# A minibinder against a cyanobacterial YHS domain-containing protein

The starting design is an 84-residue minibinder with two helices and four strands, set against a YHS domain-containing protein from Cyanophyceae. Nothing here is measured in a laboratory: the structures and the effect of each change are all computed predictions.

Target sequence: MKLKNVTLISGLIFFTWGLTTIVSGETTESNITENQILLAQANSSTTFYEEEGIAIRGADPVAYFTEGKAVIGDKNFSHQWGNTTWLFKNSQNRDLFAQNPEQYAPQYGGFCAWAVSQNYTAPIDPEAWKIVEGKLYLNYNKGVQRRWAKDIPGNIQKGDQNWPGILASL

Starting design: MFIGFLSFEELMELVEGKIEYKGPNGGITTPDLKFPKSALKAVKEVKKLYPDAKDVMFEYNPKTNEAIITTKDAEFEYELDDDQ

This is the structural model for those sequences.
Amino acid sequence: MKLKNVTLISGLIFFTWGLTTIVSGETTESNITENQILLAQANSSTTFYEEEGIAIRGADPVAYFTEGKAVIGDKNFSHQWGNTTWLFKNSQNRDLFAQNPEQYAPQYGGFCAWAVSQNYTAPIDPEAWKIVEGKLYLNYNKGVQRRWAKDIPGNIQKGDQNWPGILASL
Amino acid sequence: MFIGFLSFEELMELVEGKIEYKGPNGGITTPDLKFPKSALKAVKEVKKLYPDAKDVMFEYNPKTNEAIITTKDAEFEYELDDDQ
């Protein structure tokens, strides 16, 4: 066995991550007719990557589009969507998301785009992001993002092909 | 090839052959995958450096015996072999 290479991905030696537990349970819209329930099961809700009920490790999905950087949201500015809690930098970003969540939500439910291209799921690092043709993609870390970025069109095609089946199995 | 995003314990059991590699399609289209014996040593080395990692990304090429173990903070590239 030969260790050929070690690439450091994070330059930061010490971060204390504030783990925040959101007690928000399900936000299920019930009371749909039997026929609409069958259609909903066929056209189906998205399952989002979440930890303790918080989507995408608390990153503000709007800020990627408006500020071009990862911004961790504030618990005071939240929105329930897809059975999970989304956090935002401010009320303006929250309201933008609430009005059109699919415009800002990451592709593949906010799971790692590289993993989805390989027909798996993995968590993400909020700092490992890229917007391609108006769509937000997240990755496990910046090293995995560089691997994904070697063939963005090919990996998006694979991810788009794989995602419906992954979603159905979640 | 992408093998999975697994805990160190699951990955050690997988490379030891104690659990079967299923693949992303349930294992039906992928033949039984066997790992070089040194794969366990590689996983243990990364665990020693990152003992608090919950899960790691594991990729393996059976034609070249090259493996990549990815933590949050680092990538480890190994050339594996059957030597003990």
């Amino acid at each position: 066995m030969k260790l050929k290479n070690v690439t450091l991905i994070s330059g930061l030696i010490f971060f204390t991550w504030g783990l925040t537990t959101i007690v928000s349970g399900e936000t299920t819209e019930s009371n749909i007719t039997e026929n609409q329930i069958l259609l909903a099961q066929a056209n189906s809700s998205t399952t989002f990557y979440e930890e303790e009920g918080i989507a995408i490790r608390g990153a503000d999905p709007v800020a990627y589009f408006t500020e071009g950087k990862a911004v961790i949201g504030d618990k005071n500015f939240s929105h329930q969507w897809g059975n999970t809690t989304w956090l935002f930098k401010n009320s303006q970003n929250r309201d933008l998301f609430a009005q059109n969540p699919e415009q800002y939500a990451p592709q593949y439910g906010g799971f790692c785009a590289w993993a989805v291209s390989q027909n798996y799921t993995a968590p993400i690092d909020p700092e490992a992001w890229k917007i391609v043709e108006g769509k937000l993609y997240l990755n496990y870390n910046k090293g995995v993002q560089r691997r994904w970025a070697k063939d963005i069109p090919g990996n998006i095609q694979k991810g788009d092909q794989n995602w419906p089946g992954i979603l159905a199995s979640l | 090839m992408f093998i999975g995003f697994l805990s160190f314990e699951e990955l050690m059991e997988l490379v030891e052959g104690k659990i079967e590699y299923k693949g992303p399609n349930g294992g039906i289209t992928t033949p039984d995958l066997k790992f070089p014996k040194s794969a366990l040593k590689a996983v243990k080395e990364v665990k020693k450096l990152y003992p608090d990692a919950k899960d790691v990304m594991f990729e393996y090429n059976p034609k070249t015996n090259e493996a990549i173990i990815t933590t949050k903070d680092a990538e480890f590239e190994y050339e594996l072999d059957d030597d003990q």

The binder's fourth strand pairs with the target's N-terminal strand, with backbone hydrogen bonds running from binder Asp73 to Glu79. The binder's second helix packs against the target's Met1. Elsewhere, binder Phe2, Phe5 and Met57 cover a largely aromatic target surface that includes Trp114, Tyr120 and Tyr140, while binder Glu59 and Glu75 form salt bridges with the target's Arg147.

Each design is made from, and compared with, the best one so far, called the template. The changed residues always belong to the binder.

## The loop at position 24 and the paired strand

The first design has glutamate in place of Pro24, a loop residue that rests on the target's Asn119 and Tyr120. Predicted binding is reduced, and the starting design remains the template. Glu24 only grazes the target's Ser169, the pose shifts, and the binder loses backbone hydrogen bonds to the target's Tyr120 and Tyr140. Proline both stiffens a loop and offers a nonpolar ring, and a flexible, charged side chain probably does neither job here.

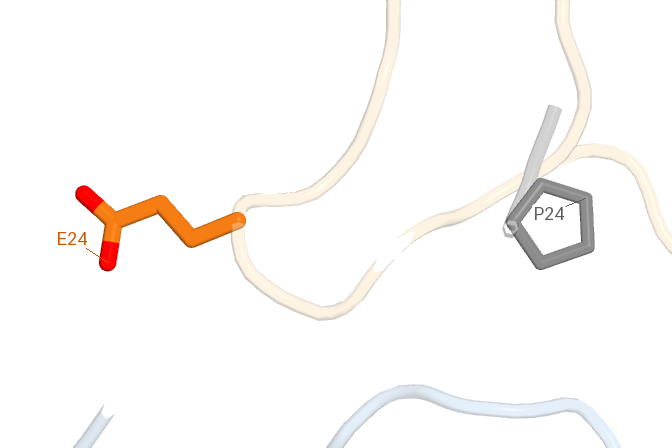
Glutamate in place of Pro24, with the old side chain in gray and the new one in orange; target residues, blue in the close-ups, are too distant to appear here. Only one of the repeated predictions is pictured each time, with dashes for its possible hydrogen bonds; a bond that most other predictions lack is treated as absent in the text.

The next design puts aspartate in place of Glu79, which pairs through its backbone with the target's Lys2 and lies against Lys4. Predicted binding is essentially unchanged, so the template stays. Asp79 keeps both contacts and adds a salt bridge to that same Lys4. An exposed ion pair competes with water, which may be why it adds so little.

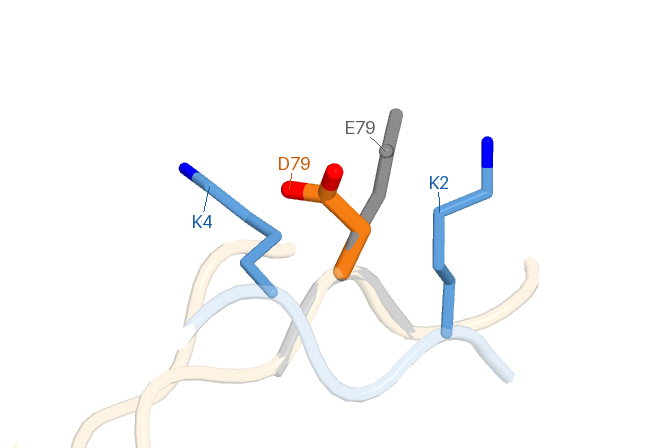
Aspartate in place of Glu79, beside the target's Lys2 and Lys4.

Two changes then come together: valine in place of Ser38 and leucine in place of Asp81. Ser38, in the second helix, packs against the target's Met1, and Asp81, just past the fourth strand, hydrogen-bonds to the backbone of that methionine. The design is expected to be a stronger binder and becomes the template.

Val38 still touches the target's Met1, and Leu81 now bonds to it backbone to backbone. Farther away, binder Ile3 takes over from Phe2 against the target's Trp114 and Gln118, reaches Ala115 and loses its backbone bond to Tyr120. Greasier surroundings for the methionine and longer strand pairing could both help, but neither change can be credited alone.

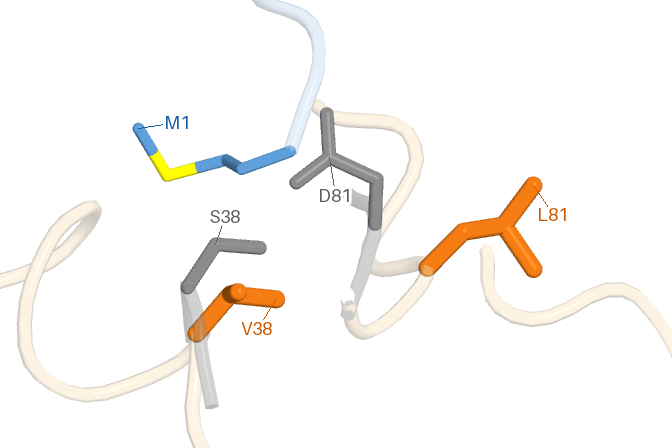
Valine in place of Ser38 and leucine in place of Asp81, around the target's Met1.

Back along the fourth strand, a design has phenylalanine in place of Ala74, which lightly brushes the target's Thr7, Leu8 and Ile9. The predicted effect is strongly negative, and the change is dropped. No reliable pose emerges, so the new contacts are unknown. A plausible explanation is that a bulky ring cannot fit here without disturbing the paired strands.

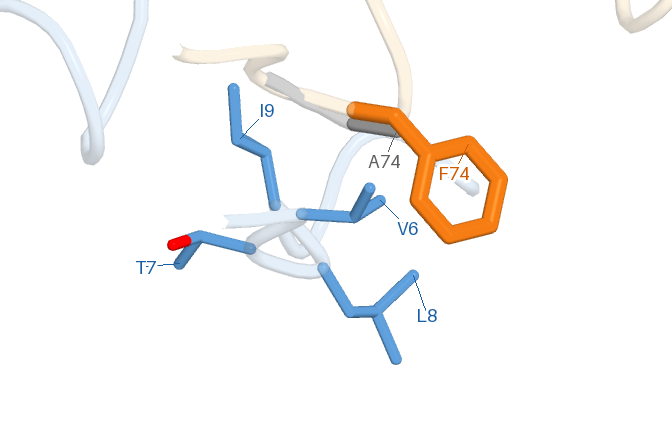
Phenylalanine in place of Ala74, alongside target residues Val6 to Ile9.

## The sheet face and neighbouring loops

In the template, Glu59 on the second strand hydrogen-bonds to the target's Trp114 and forms a salt bridge with Arg147. Leucine in place of Glu59 is expected to reduce affinity sharply, and glutamate is kept. The complex is too uncertain to show where the leucine goes. A hydrocarbon side chain can neither accept a hydrogen bond from tryptophan nor balance the charge of arginine, so both interactions are presumably lost.

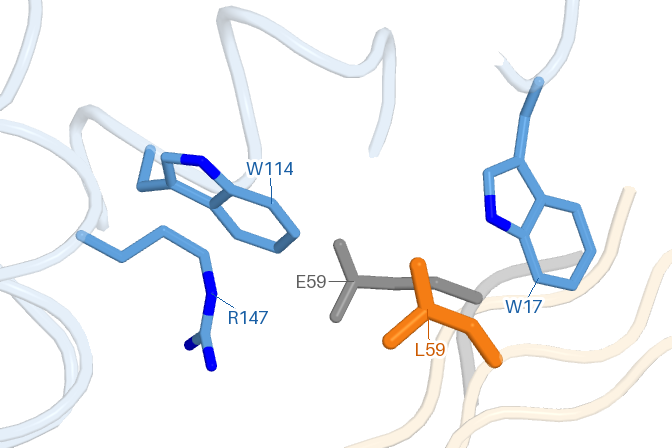
Leucine in place of Glu59, with the target's Trp17, Trp114 and Arg147.

Another design has tyrosine in place of Glu59, the partner of the target's Trp114 and Arg147. It is a much poorer predicted binder, again without a dependable pose, and the template stands. Tyrosine can form hydrogen bonds, but it is neutral and far larger. Together with the leucine result, this suggests that the site needs the compact, negatively charged carboxylate.

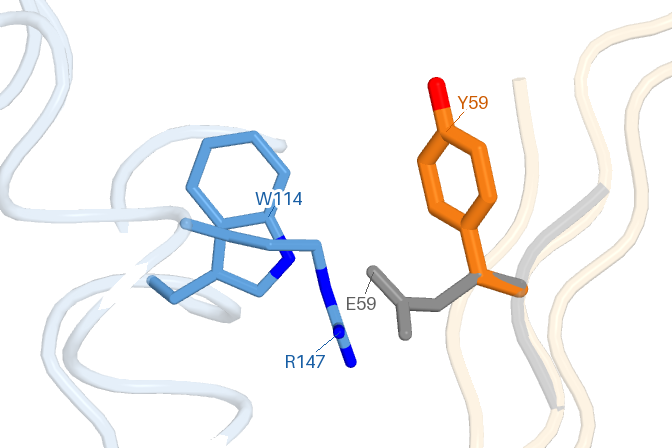
Tyrosine in place of Glu59, near the target's Trp114 and Arg147.

Pro31 sits in a loop and makes only glancing contact with the target's Tyr120. With arginine in place of Pro31, predicted binding is greatly reduced and the change is set aside. The binder can no longer be placed with confidence. So slight a contact does not explain the loss; the proline may instead shape the loop, or arginine may simply be too large.

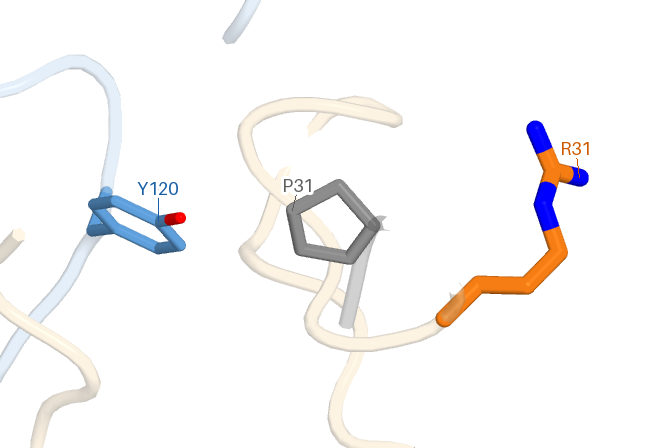
Arginine in place of Pro31, near the target's Tyr120.

A double change gives threonine in place of Met57 and methionine in place of Leu80. Met57, on the second strand, lies against the target's Tyr140 and Val144, while Leu80 touches the target's Met1. This design is expected to be a far weaker binder and is not carried forward. Its pose is unresolved. The short, polar threonine could leave a nonpolar gap, although the change at position 80 may share the responsibility or bear it entirely.

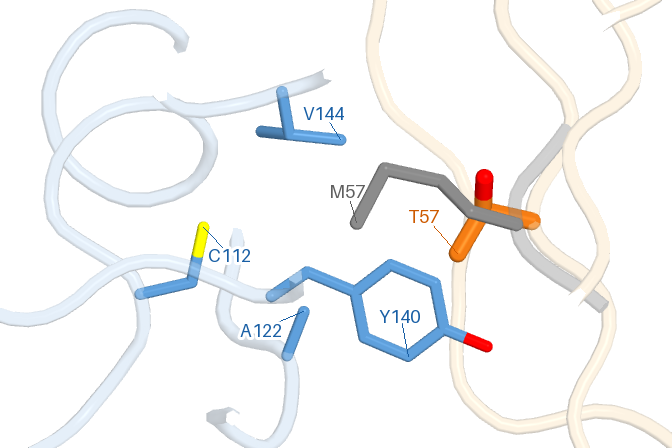
Threonine in place of Met57, with the target's Cys112, Ala122, Tyr140 and Val144.

The next design has phenylalanine in place of Asn25, a loop residue in contact with the target's Phe111. Predicted binding is improved, and this becomes the template. The ring keeps that contact and also reaches the target's Tyr49, Thr121, Ala122 and Pro123, while binder Ala74 settles against the target's Leu8. Covering more nonpolar surface may account for the gain, at least in this particular pose.

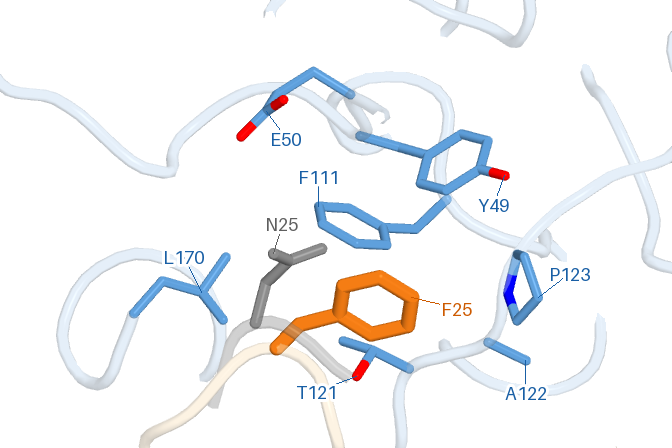
Phenylalanine in place of Asn25, among target residues including Tyr49, Phe111, Thr121, Ala122 and Pro123.

One design combines phenylalanine in place of Glu59 with phenylalanine in place of Glu77. Glu59 still bonds to the target's Trp114 and Arg147. Glu77 pairs with the backbone of the target's Lys4 and Asn5, and also packs against and hydrogen-bonds to that asparagine. The predicted effect is heavily negative, so both glutamates stay. There is no trustworthy pose to inspect. Given the other results at position 59, losing that carboxylate could be enough, and the effect at position 77 cannot be separated out.

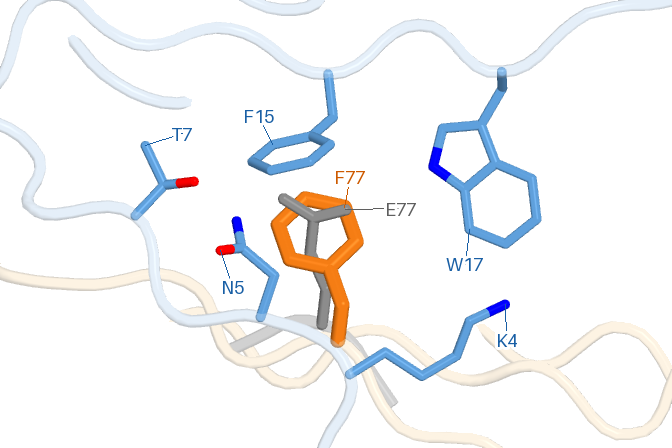
Phenylalanine in place of Glu77, with the target's Lys4, Asn5, Thr7, Phe15 and Trp17.

On the first strand, Ile3 lies across the target's Trp114, Ala115, Gln118 and Tyr120. Alanine in place of Ile3 is expected to enhance affinity, and the design becomes the template. Of those partners, Ala3 keeps only Tyr120. Binder Phe5 and Met57 now pack on that tyrosine as binder Phe2 and Ile28 leave it; Phe5 also gains the target's Ala122, and binder Glu75 stops packing on the target's Thr7. The smaller side chain seems to let the sheet face seat differently around the tyrosine, which may outweigh the contacts it gives up.

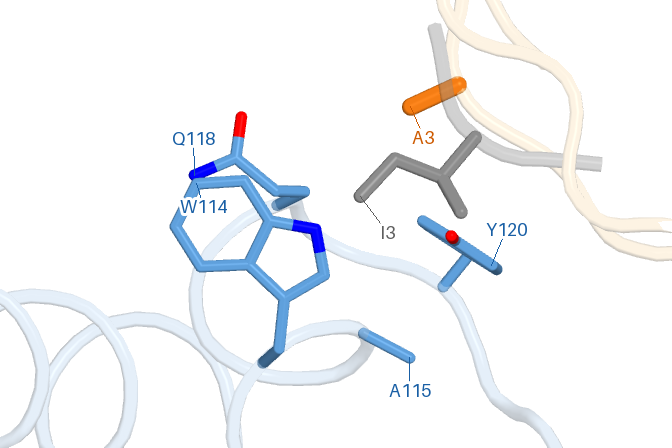
Alanine in place of Ile3, facing the target's Trp114, Ala115, Gln118 and Tyr120.

## The helices and the loop at position 25

In the second helix, a design has aspartate in place of Lys41, which packs against the target's Met1. Predicted binding is about the same, and the template is retained. Asp41 still touches the methionine and binder Glu45 joins it, while binder Leu80 loses its contact and Leu81 its backbone bond. The charge at position 41 appears to matter little, or the gains and losses may cancel.

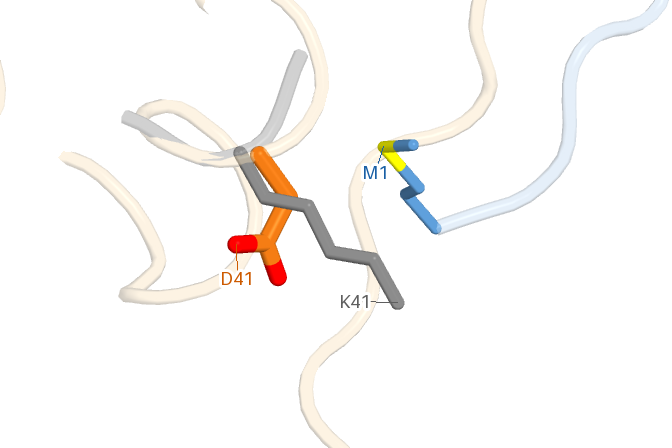
Aspartate in place of Lys41, beside the target's Met1.

Farther along that helix, Leu49 has no persistent contact with the target. Asparagine in place of Leu49 has a neutral predicted effect and is not adopted. Asn49 likewise finds no steady partner, which probably explains the result, although binder Leu80 slips off the target's Met1.

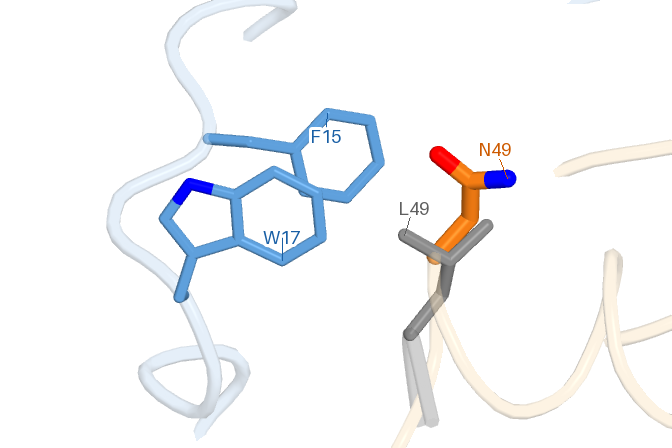
Asparagine in place of Leu49, with the target's Phe15 and Trp17.

In the first helix, glutamine goes in place of Glu16, which makes no lasting contact with the target. Expected affinity is unchanged, as is the template. Gln16 also stays clear of the interface, so removing the charge probably has little to act on.

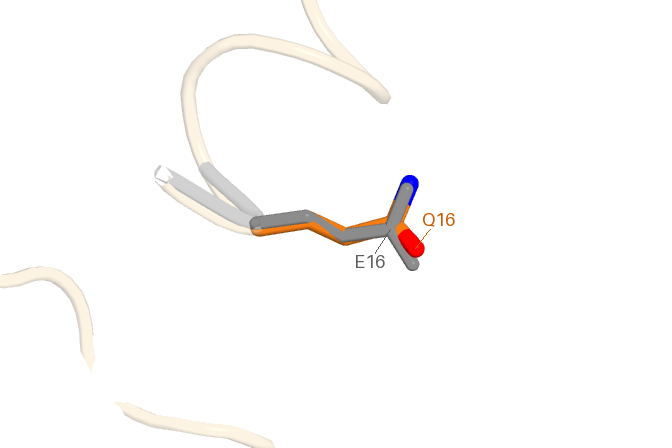
Glutamine in place of Glu16, with no target residue close enough to be drawn.

A further design pairs glutamine in place of Glu16 with asparagine in place of Phe25, restoring the original loop residue. In this template Glu16 has no steady partner, and Phe25 only skims the target's Thr121 and Leu170. The design is a comparable predicted binder, and neither change is kept. Gln16 remains out of contact, while Asn25 hydrogen-bonds to the target's Asn119 and the backbone of Ile166. The ring had already lost most of its packing in the template that carries Ala3, so its earlier benefit appears to depend on the pose.

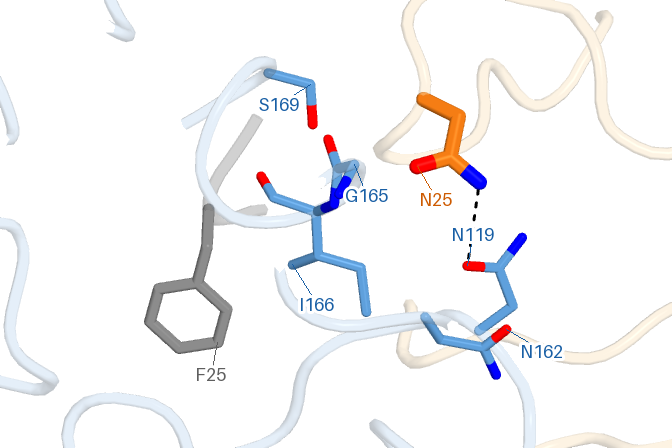
Asparagine in place of Phe25, near the target's Asn119, Asn162, Gly165, Ile166 and Ser169.

## The interface as a whole

The best design carries alanine in place of Ile3, phenylalanine in place of Asn25, valine in place of Ser38 and leucine in place of Asp81. It is a far better predicted binder than the starting design, and its interface is modelled with confidence.

Best design: MFAGFLSFEELMELVEGKIEYKGPFGGITTPDLKFPKVALKAVKEVKKLYPDAKDVMFEYNPKTNEAIITTKDAEFEYELLDDQ

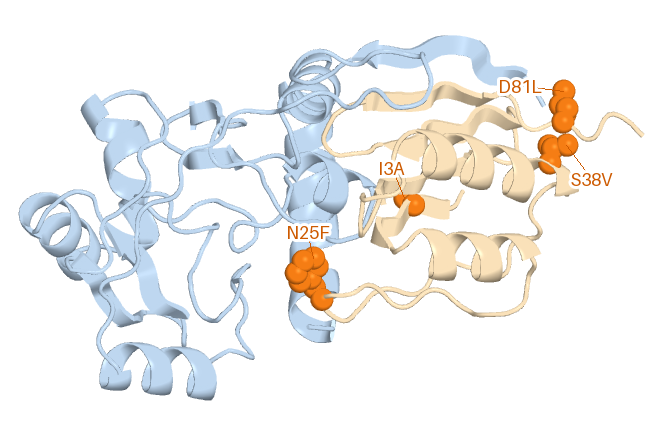
The whole complex, with the target in pale blue, the binder in pale orange and the side chains that differ from the start as orange spheres.

The predictions favor a binder that pairs its backbone with the target's N-terminal strand, from binder Asp73 through Leu81, and keeps a small residue at position 74. They also favor nonpolar Val38 and Leu81 by the target's Met1, though these are only tested together. On the sheet face, they favor a small side chain at position 3, with Phe5 and Met57 covering the target's Tyr120 and Tyr140. The clearest preference is for glutamate at position 59, facing the target's Trp114 and Arg147.

The changes to avoid, by prediction, are leucine or an aromatic ring at position 59, a bulky ring at 74, glutamate in place of Pro24, arginine in place of Pro31, and the combination of Thr57 with Met80. Positions 16, 41, 49 and 79 tolerate the replacements tried, and position 25 accepts either phenylalanine or asparagine once Ala3 is present.